The target is an HTH cro/C1-type domain-containing protein from Lactobacillaceae, and the sequence used here may be only one domain of it. The site lies mainly along the helix near its N-terminus, together with a second stretch later in the chain. The binder is a 126-residue nanobody, numbered sequentially along its chain rather than by an antibody convention. All structures and binding effects described here come from computation, and none is an experimental measurement.

Target sequence: MEVIDTLATLHAERLKQGLSQRELADRIGMKQPQLAKIERLDSVPSFATLNRYAAGLGLKLKLSVIA

Starting nanobody: QVQLVESGGGLVQAGGSLRLSCAVSGRLSSFYLGGWFRQAPGKEREFVATIIGRSGKTLYADSVKGRFTISRDTAKNMVFLQMNSLKIEDTALYYCAVIPFGAGSGGGGYGDGDYWGQGTQVTVSS

In the starting model, the binder's CDR1 uses Tyr32 to contact target Ala8 and Leu41 and to hydrogen-bond with His11 and the backbone of Glu39, while Leu33 rests against target His11. In CDR2, Thr50, Ile52 and Leu59 cover target Ala8, Thr9 and Ala12, and Arg54 reaches target Met1. Framework Phe47 lies across target Leu15 and Lys16, with the binder's Lys65 close to the like charge of Lys16. In CDR3, Phe101 meets target Leu41 and Tyr110 meets target Leu15.

Each trial is made on the current lead, initially this starting design, and compared with it.

## Trial 1: positions 31 and 33

Phe31His + Leu33Ile, both in CDR1, leaves predicted binding about the same. Phe31 has no lasting contact with the target, and His31 only grazes target Ile4. Ile33 sits against target His11 much as leucine does. The backbone of binder Tyr60 gains a hydrogen bond to target Lys16, but this brings no clear overall benefit, and neither change is kept.

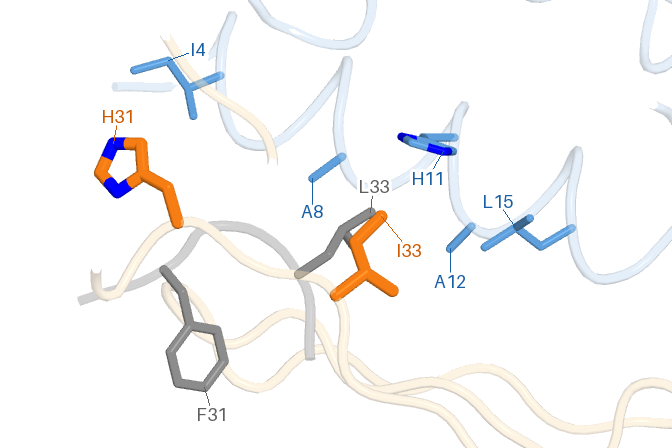
Leu33Ile and Phe31His near target Ile4, Ala8, His11, Ala12 and Leu15, with old side chains in gray, new ones in orange and target residues in blue. These views use one predicted model apiece and draw its polar contacts as dashes; the text follows the consensus of the predictions, so the two can differ.

## Trial 2: positions 33 and 101

Leu33His + Phe101Thr is predicted to impair binding. In the current lead, Leu33 of CDR1 contacts target His11 and Phe101 of CDR3 contacts target Leu41. The variant cannot be placed reliably on the target, so its contacts are unknown. Both changes make a hydrophobic interface residue more polar, which is a plausible cost, although their effects cannot be separated. Both are dropped.

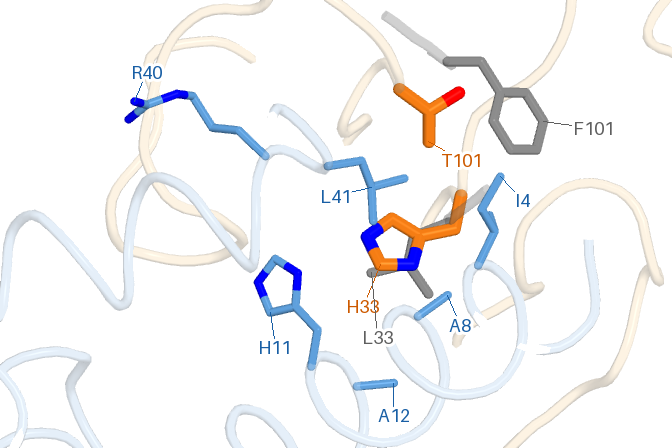
Leu33His and Phe101Thr, shown with target Ile4, Ala8, His11, Ala12, Arg40 and Leu41.

## Trial 3: positions 33 and 55

Leu33Val + Ser55Asn comes out behind in the prediction, and the model finds no dependable binding arrangement. Valine is a carbon shorter than leucine and may fill the space beside target His11 less well. Ser55 in CDR2 has no regular target contact to lose, but that does not rule out a cost from asparagine. The starting design remains the current lead.

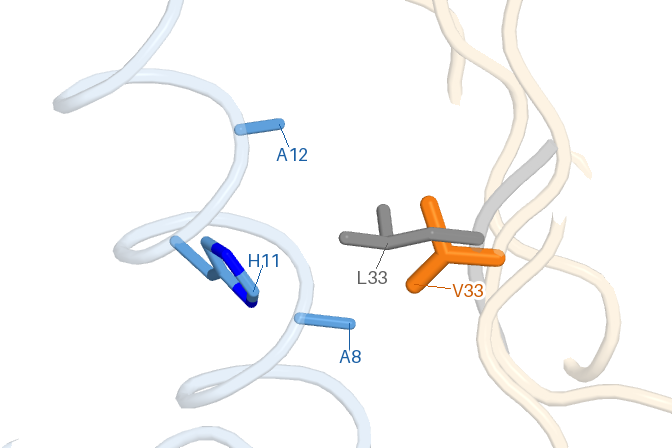
Leu33Val beside target Ala8, His11 and Ala12.

## Trial 4: position 110

With Tyr110Asn in CDR3, predicted binding is improved. The tyrosine lies against target Leu15, whereas the asparagine only brushes target Arg14 and Gln21. The gains appear elsewhere: binder Tyr32 picks up target Ile4 and a hydrogen bond to the backbone of Ala8, and the backbone of binder Tyr60 bonds to target Lys16. Binder Ile52 loses touch with target Thr9.

Removing the large ring may let the rest of the nanobody settle more favorably against the helix. Asn110 is carried forward.

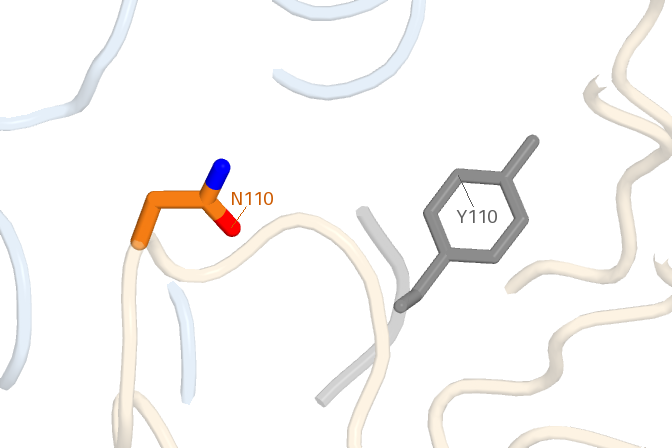
Tyr110Asn, with the old binder laid onto the new pose and no target residue near enough to draw.

## Trial 5: position 105

Ser105Trp reduces predicted binding. Ser105 in CDR3 lightly touches target Arg40, and the much larger tryptophan finds no consistent partner on the target. Binder Ile52 regains target Thr9, but the design still falls behind. The contacts explain little here, though a bulky side chain might disturb this glycine-rich loop while offering nothing in return. Serine stays.

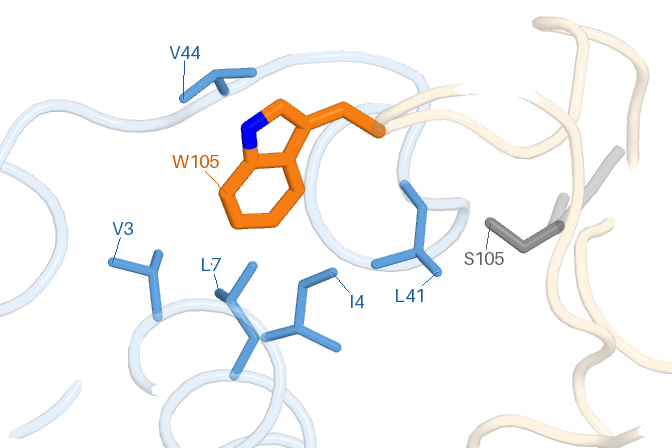
Ser105Trp, with the old binder laid onto the new pose and target Val3, Ile4, Leu7, Leu41 and Val44 drawn.

## Trial 6: position 33

Leu33Ile on its own is predicted to improve binding. Leucine contacts target His11, while isoleucine keeps that contact and adds target Ala8. Binder Tyr32 gives up its contact with target Ile4. The two side chains have the same size and similar hydrophobicity, so the gain probably comes from shape: isoleucine branches nearer the backbone and may fit this part of the helix more closely.

The same change gives no clear gain in trial 1, where it comes with His31 and the binder still has Tyr110. Ile33 now joins the current lead.

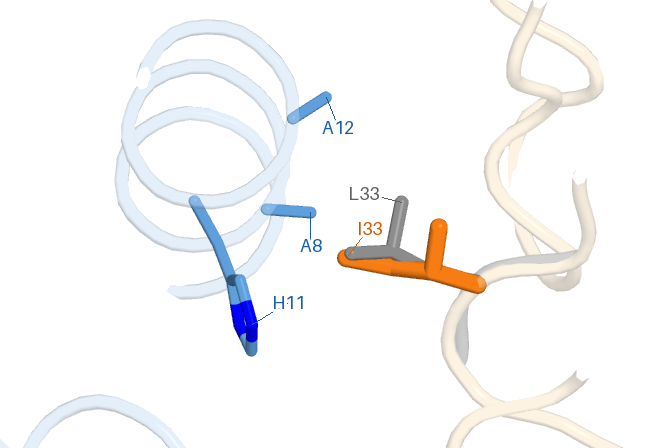
Leu33Ile next to target Ala8, His11 and Ala12.

## Trial 7: positions 53 and 101

Gly53Ser + Phe101Leu falls far behind in the prediction. Neither glycine nor serine at CDR2 position 53 holds a contact with the target, and Leu101 meets target Leu41 as phenylalanine does. Binder Ile33 loses target Ala8. That modest difference hardly accounts for so large a drop, and the trial does not show which change is responsible. The pair is discarded.

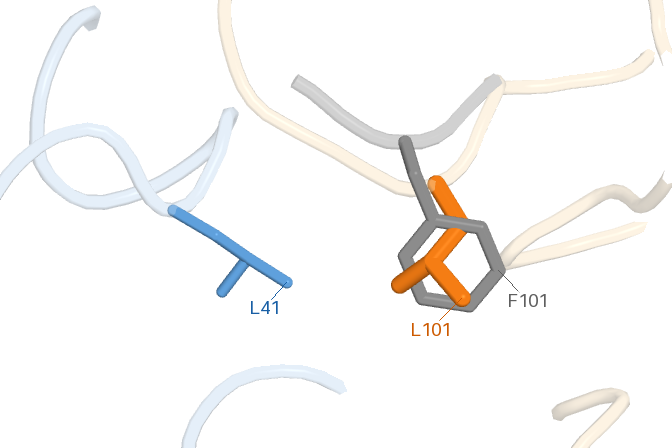
Phe101Leu beside target Leu41.

## Trial 8: positions 55 and 110

Predicted binding is sharply reduced by Ser55Phe + Asn110Thr. Ser55 just reaches target Asp5 in the current lead, whereas phenylalanine makes no stable contact. At position 110, slight contact with target Arg14 and Gln21 gives way to equally slight contact with Arg40.

Binder Tyr32 also loses its contacts with target Ala8 and Leu41, including the hydrogen bond to the Ala8 backbone. This uncompensated loss in CDR1 may contribute to the result, but either change could cause it. Neither is retained.

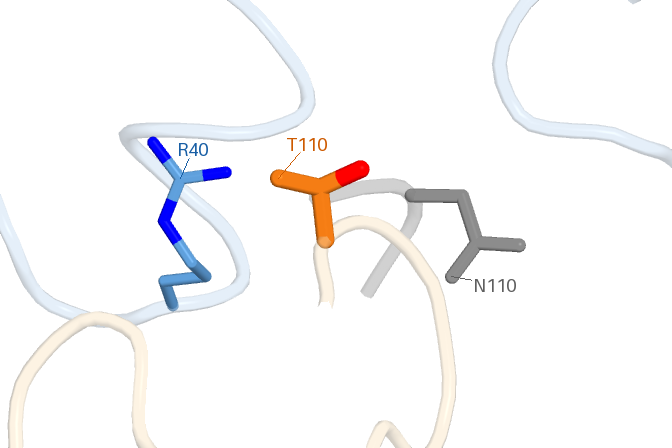
Asn110Thr near target Arg40, with the old binder laid onto the new pose.

## Trial 9: positions 59 and 108

Leu59Gly + Gly108Leu is predicted to impair binding severely. Leu59 in CDR2 spans target Ala12, Glu13 and Lys16, and glycine has no side chain to cover that surface. The new Leu108 in CDR3 does reach target Leu15, but the nanobody shifts position. Binder Ile33 leaves target Ala8, and target Lys16 loses both its hydrogen bond to the binder's Tyr60 backbone and its salt bridge to binder Asp62.

Leu59 may support this framework contact with Lys16, although Leu108 could also drive the shift. The current lead is unchanged.

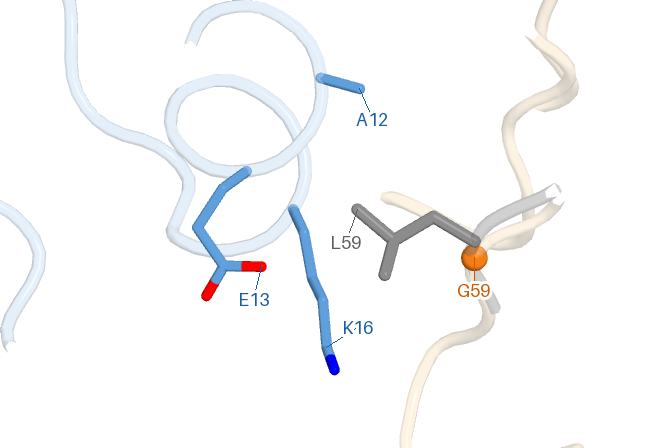
Leu59Gly opposite target Ala12, Glu13 and Lys16.

## Trial 10: position 110

Asn110Tyr, which restores the original residue, comes out behind in the prediction. The faint contacts of asparagine with target Arg14 and Gln21 are replaced by tyrosine resting against target Leu15 and Gly18. Meanwhile, the backbone of binder Gly111 loses its hydrogen bonds to target His11 and Arg14, and binder Asp112 loses target Leu15.

This agrees with trial 4 and suggests that the ring makes its own contacts at the expense of more useful ones from its neighbors. Asn110 stays.

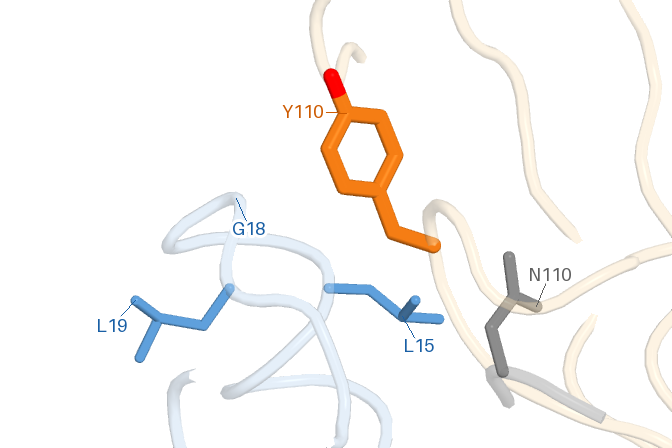
Asn110Tyr with target Leu15, Gly18 and Leu19, the old binder laid onto the new pose.

## Trial 11: positions 100 and 101

Pro100Asp + Phe101Leu in CDR3 comes out ahead in the prediction. Pro100 has no persistent target contact, whereas Asp100 forms a backbone hydrogen bond with target Arg40. Leu101 keeps the contact with target Leu41 and extends it to Arg40, and binder Asp114 gains a salt bridge to the same arginine.

Replacing proline frees the backbone and adds a negative charge near a positive one, and either effect could help the loop gather around Arg40. Leu101 also appears in the poorly predicted pair of trial 7, so the credit here belongs to the combination. Both changes are carried forward.

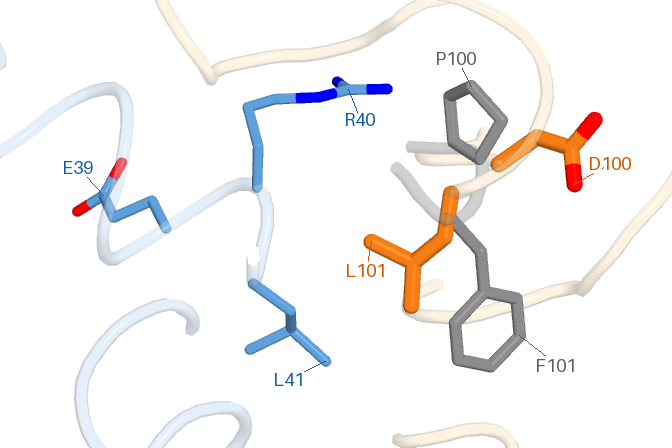
Phe101Leu and Pro100Asp near target Glu39, Arg40 and Leu41.

## Trial 12: positions 32 and 111

Tyr32Glu + Gly111Leu causes a large drop in predicted binding. Tyr32 contacts target Ala8 and Leu41 and hydrogen-bonds to the Ala8 backbone, while glutamate holds on to neither residue. Leu111 touches target Arg40 but lacks the backbone hydrogen bonds that glycine makes to target His11 and Arg14.

Binder Asp100 and Leu101 also let go of Arg40, and the salt bridge from binder Asp62 to target Lys16 breaks. New contacts from binder Ile99 to target Leu15 and from Leu101 to target Ala8 do not compensate. A charge probably suits the nonpolar patch poorly, and a side chain at 111 may prevent close backbone approach, but the two effects are not isolated. Both changes are set aside.

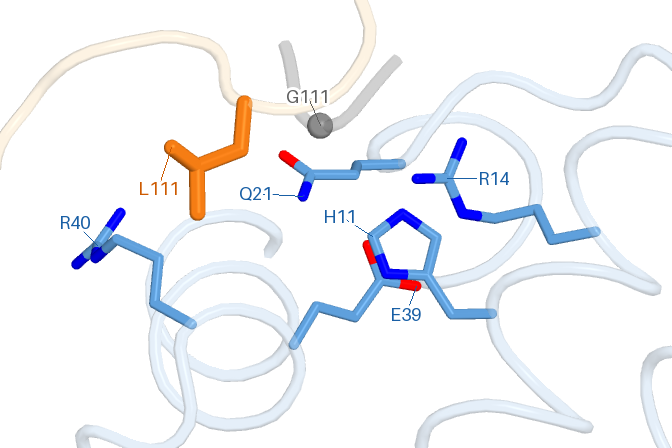
Gly111Leu among target His11, Arg14, Gln21, Glu39 and Arg40.

## Trial 13: position 112

Asp112Gln is predicted to impair binding. The CDR3 aspartate forms a salt bridge with target Arg14 and lies against target Leu15. Glutamine keeps the Leu15 contact but makes no polar link to Arg14. It is both longer and neutral, so the likely cost is the missing link, whether through geometry or charge. Asp112 is retained.

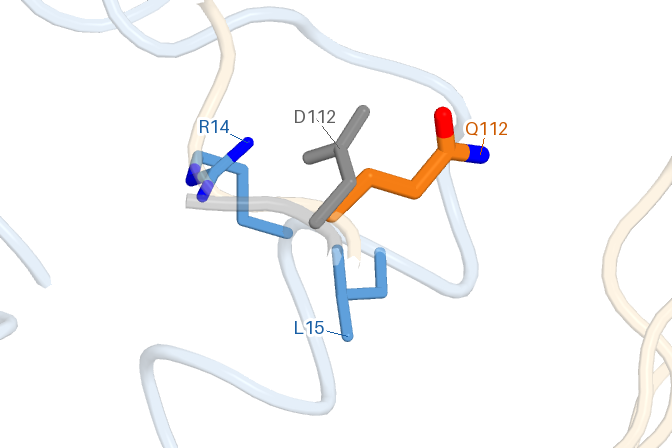
Asp112Gln beside target Arg14 and Leu15.

## Trial 14: position 104

After Gly104Ser, predicted binding is essentially unchanged. Both residues only skim target Arg40, and the added hydroxyl finds no new partner. This part of CDR3 appears to tolerate a small side chain without benefiting from it. The current lead keeps glycine.

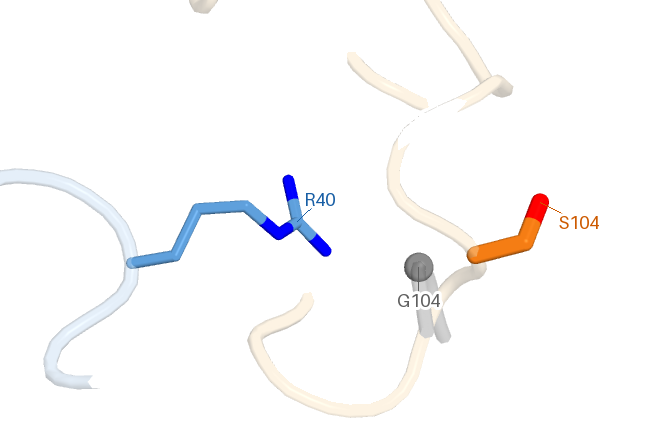
Gly104Ser near target Arg40.

## Trial 15: positions 53 and 110

Predicted binding is improved by Gly53Ser + Asn110Asp. Position 53 still has no firm target contact, and Asp110 brushes target Arg14 and Gln21 just as asparagine does. The visible difference is in CDR1: binder Phe31 moves against target Ile4, Ala8 and Leu41, while Tyr32 withdraws from Ala8 and Leu41.

One aromatic ring thus replaces another on the nonpolar patch. A negative charge near Arg14 could also help, although Asp110 forms no salt bridge. Ser53 is part of a large predicted loss in trial 7, so its value may depend on context, and neither change is tested alone. Both enter the current lead.

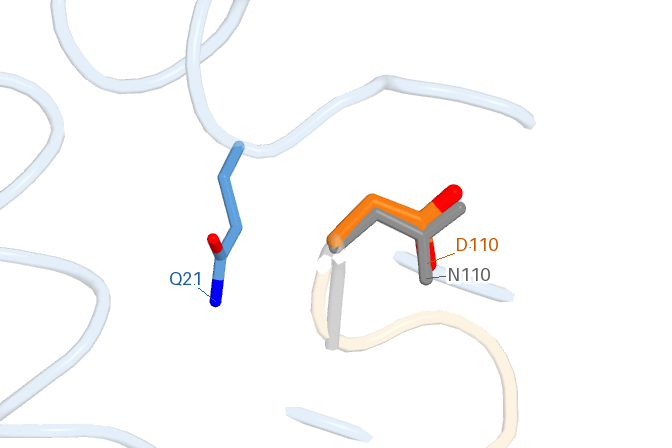
Asn110Asp near target Gln21.

## Trial 16: position 107

Gly107Ala makes little difference to predicted binding. Glycine and alanine at this CDR3 position both have only marginal contact with target Arg40. The extra methyl group seems to fit without adding anything useful, and it is not adopted.

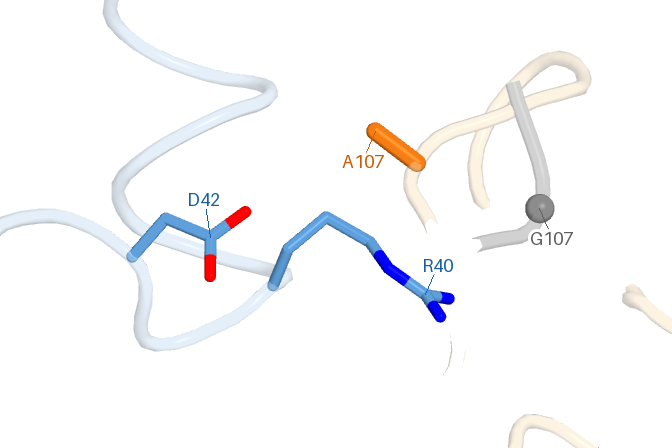
Gly107Ala with target Arg40 and Asp42.

## Trial 17: position 112

Asp112Asn finishes about level with the current lead in the prediction. The salt bridge to target Arg14 becomes a hydrogen bond, and the contact with target Leu15 survives. Taken with the glutamine result in trial 13, this suggests that a short polar side chain able to engage Arg14 matters more than the charge itself, although the two trials start from different leads. Asp112 stays.

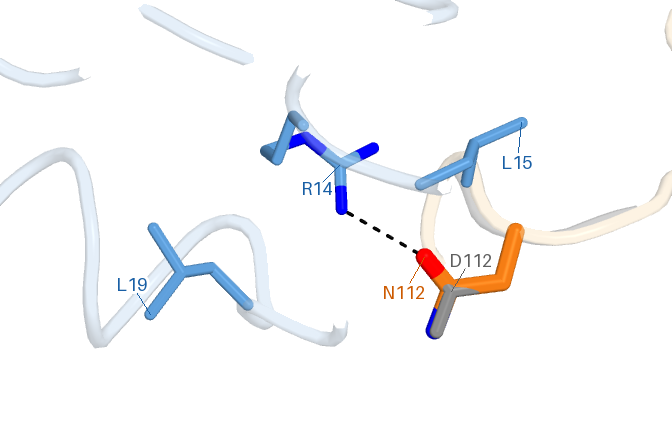
Asp112Asn alongside target Arg14, Leu15 and Leu19.

## The final design

The best design overall is the one from trial 15, which differs from the start by Leu33Ile + Gly53Ser + Pro100Asp + Phe101Leu + Tyr110Asp. Its predicted binding is far better than that of the starting nanobody, and its interface is modelled with confidence.

Final sequence: QVQLVESGGGLVQAGGSLRLSCAVSGRLSSFYIGGWFRQAPGKEREFVATIISRSGKTLYADSVKGRFTISRDTAKNMVFLQMNSLKIEDTALYYCAVIDLGAGSGGGGDGDGDYWGQGTQVTVSS

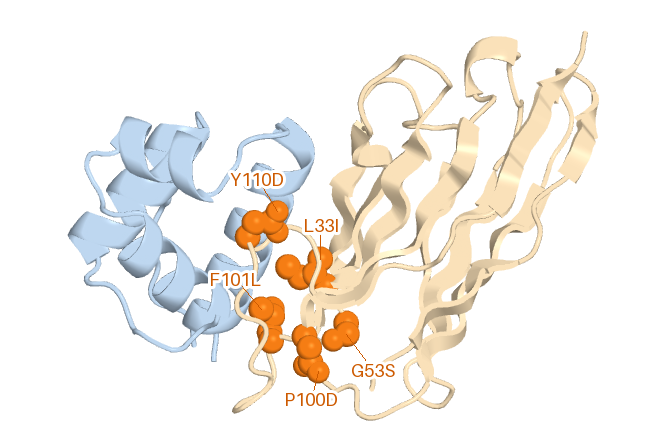
The final complex, with the target in pale blue, the binder in pale orange and the side chains that differ from the start as orange spheres.

## What the predictions favor

Along the target's first helix, the predictions favor hydrophobic cover. An aromatic residue from CDR1, Phe31 in the final design, occupies the patch formed by target Ile4, Ala8 and Leu41. Isoleucine is preferred to leucine at binder position 33, beside target His11, which binder Ile99 also contacts. Binder Ile52, Leu59 and Phe47 continue the cover from target Ala8 to Lys16.

The target's charged residues are met by polar partners. Binder Asp62 and the Tyr60 backbone engage target Lys16, binder Asp114 pairs with target Arg40, and binder Arg54 pairs with target Asp5, though these binder positions are never varied. The backbone of binder Gly111 bonds to target His11 and Arg14. Aspartate or asparagine suits position 112 opposite Arg14, and the same short residues appear in the favored designs at 110. Asp100 and Leu101 help as a pair in the prediction, yet neither is among the main contacts of the final model, so they may act through the shape of the loop.

The single changes argue against tyrosine at 110, tryptophan at 105 and glutamine at 112. With less certainty, the paired changes argue against stripping the side chain from 59, placing a charge at 32, adding bulk at 111 or putting histidine or valine at 33. Across these predictions, a new hydrophobic contact is a poor trade when it comes with the loss of the polar links to target His11, Arg14 or Lys16.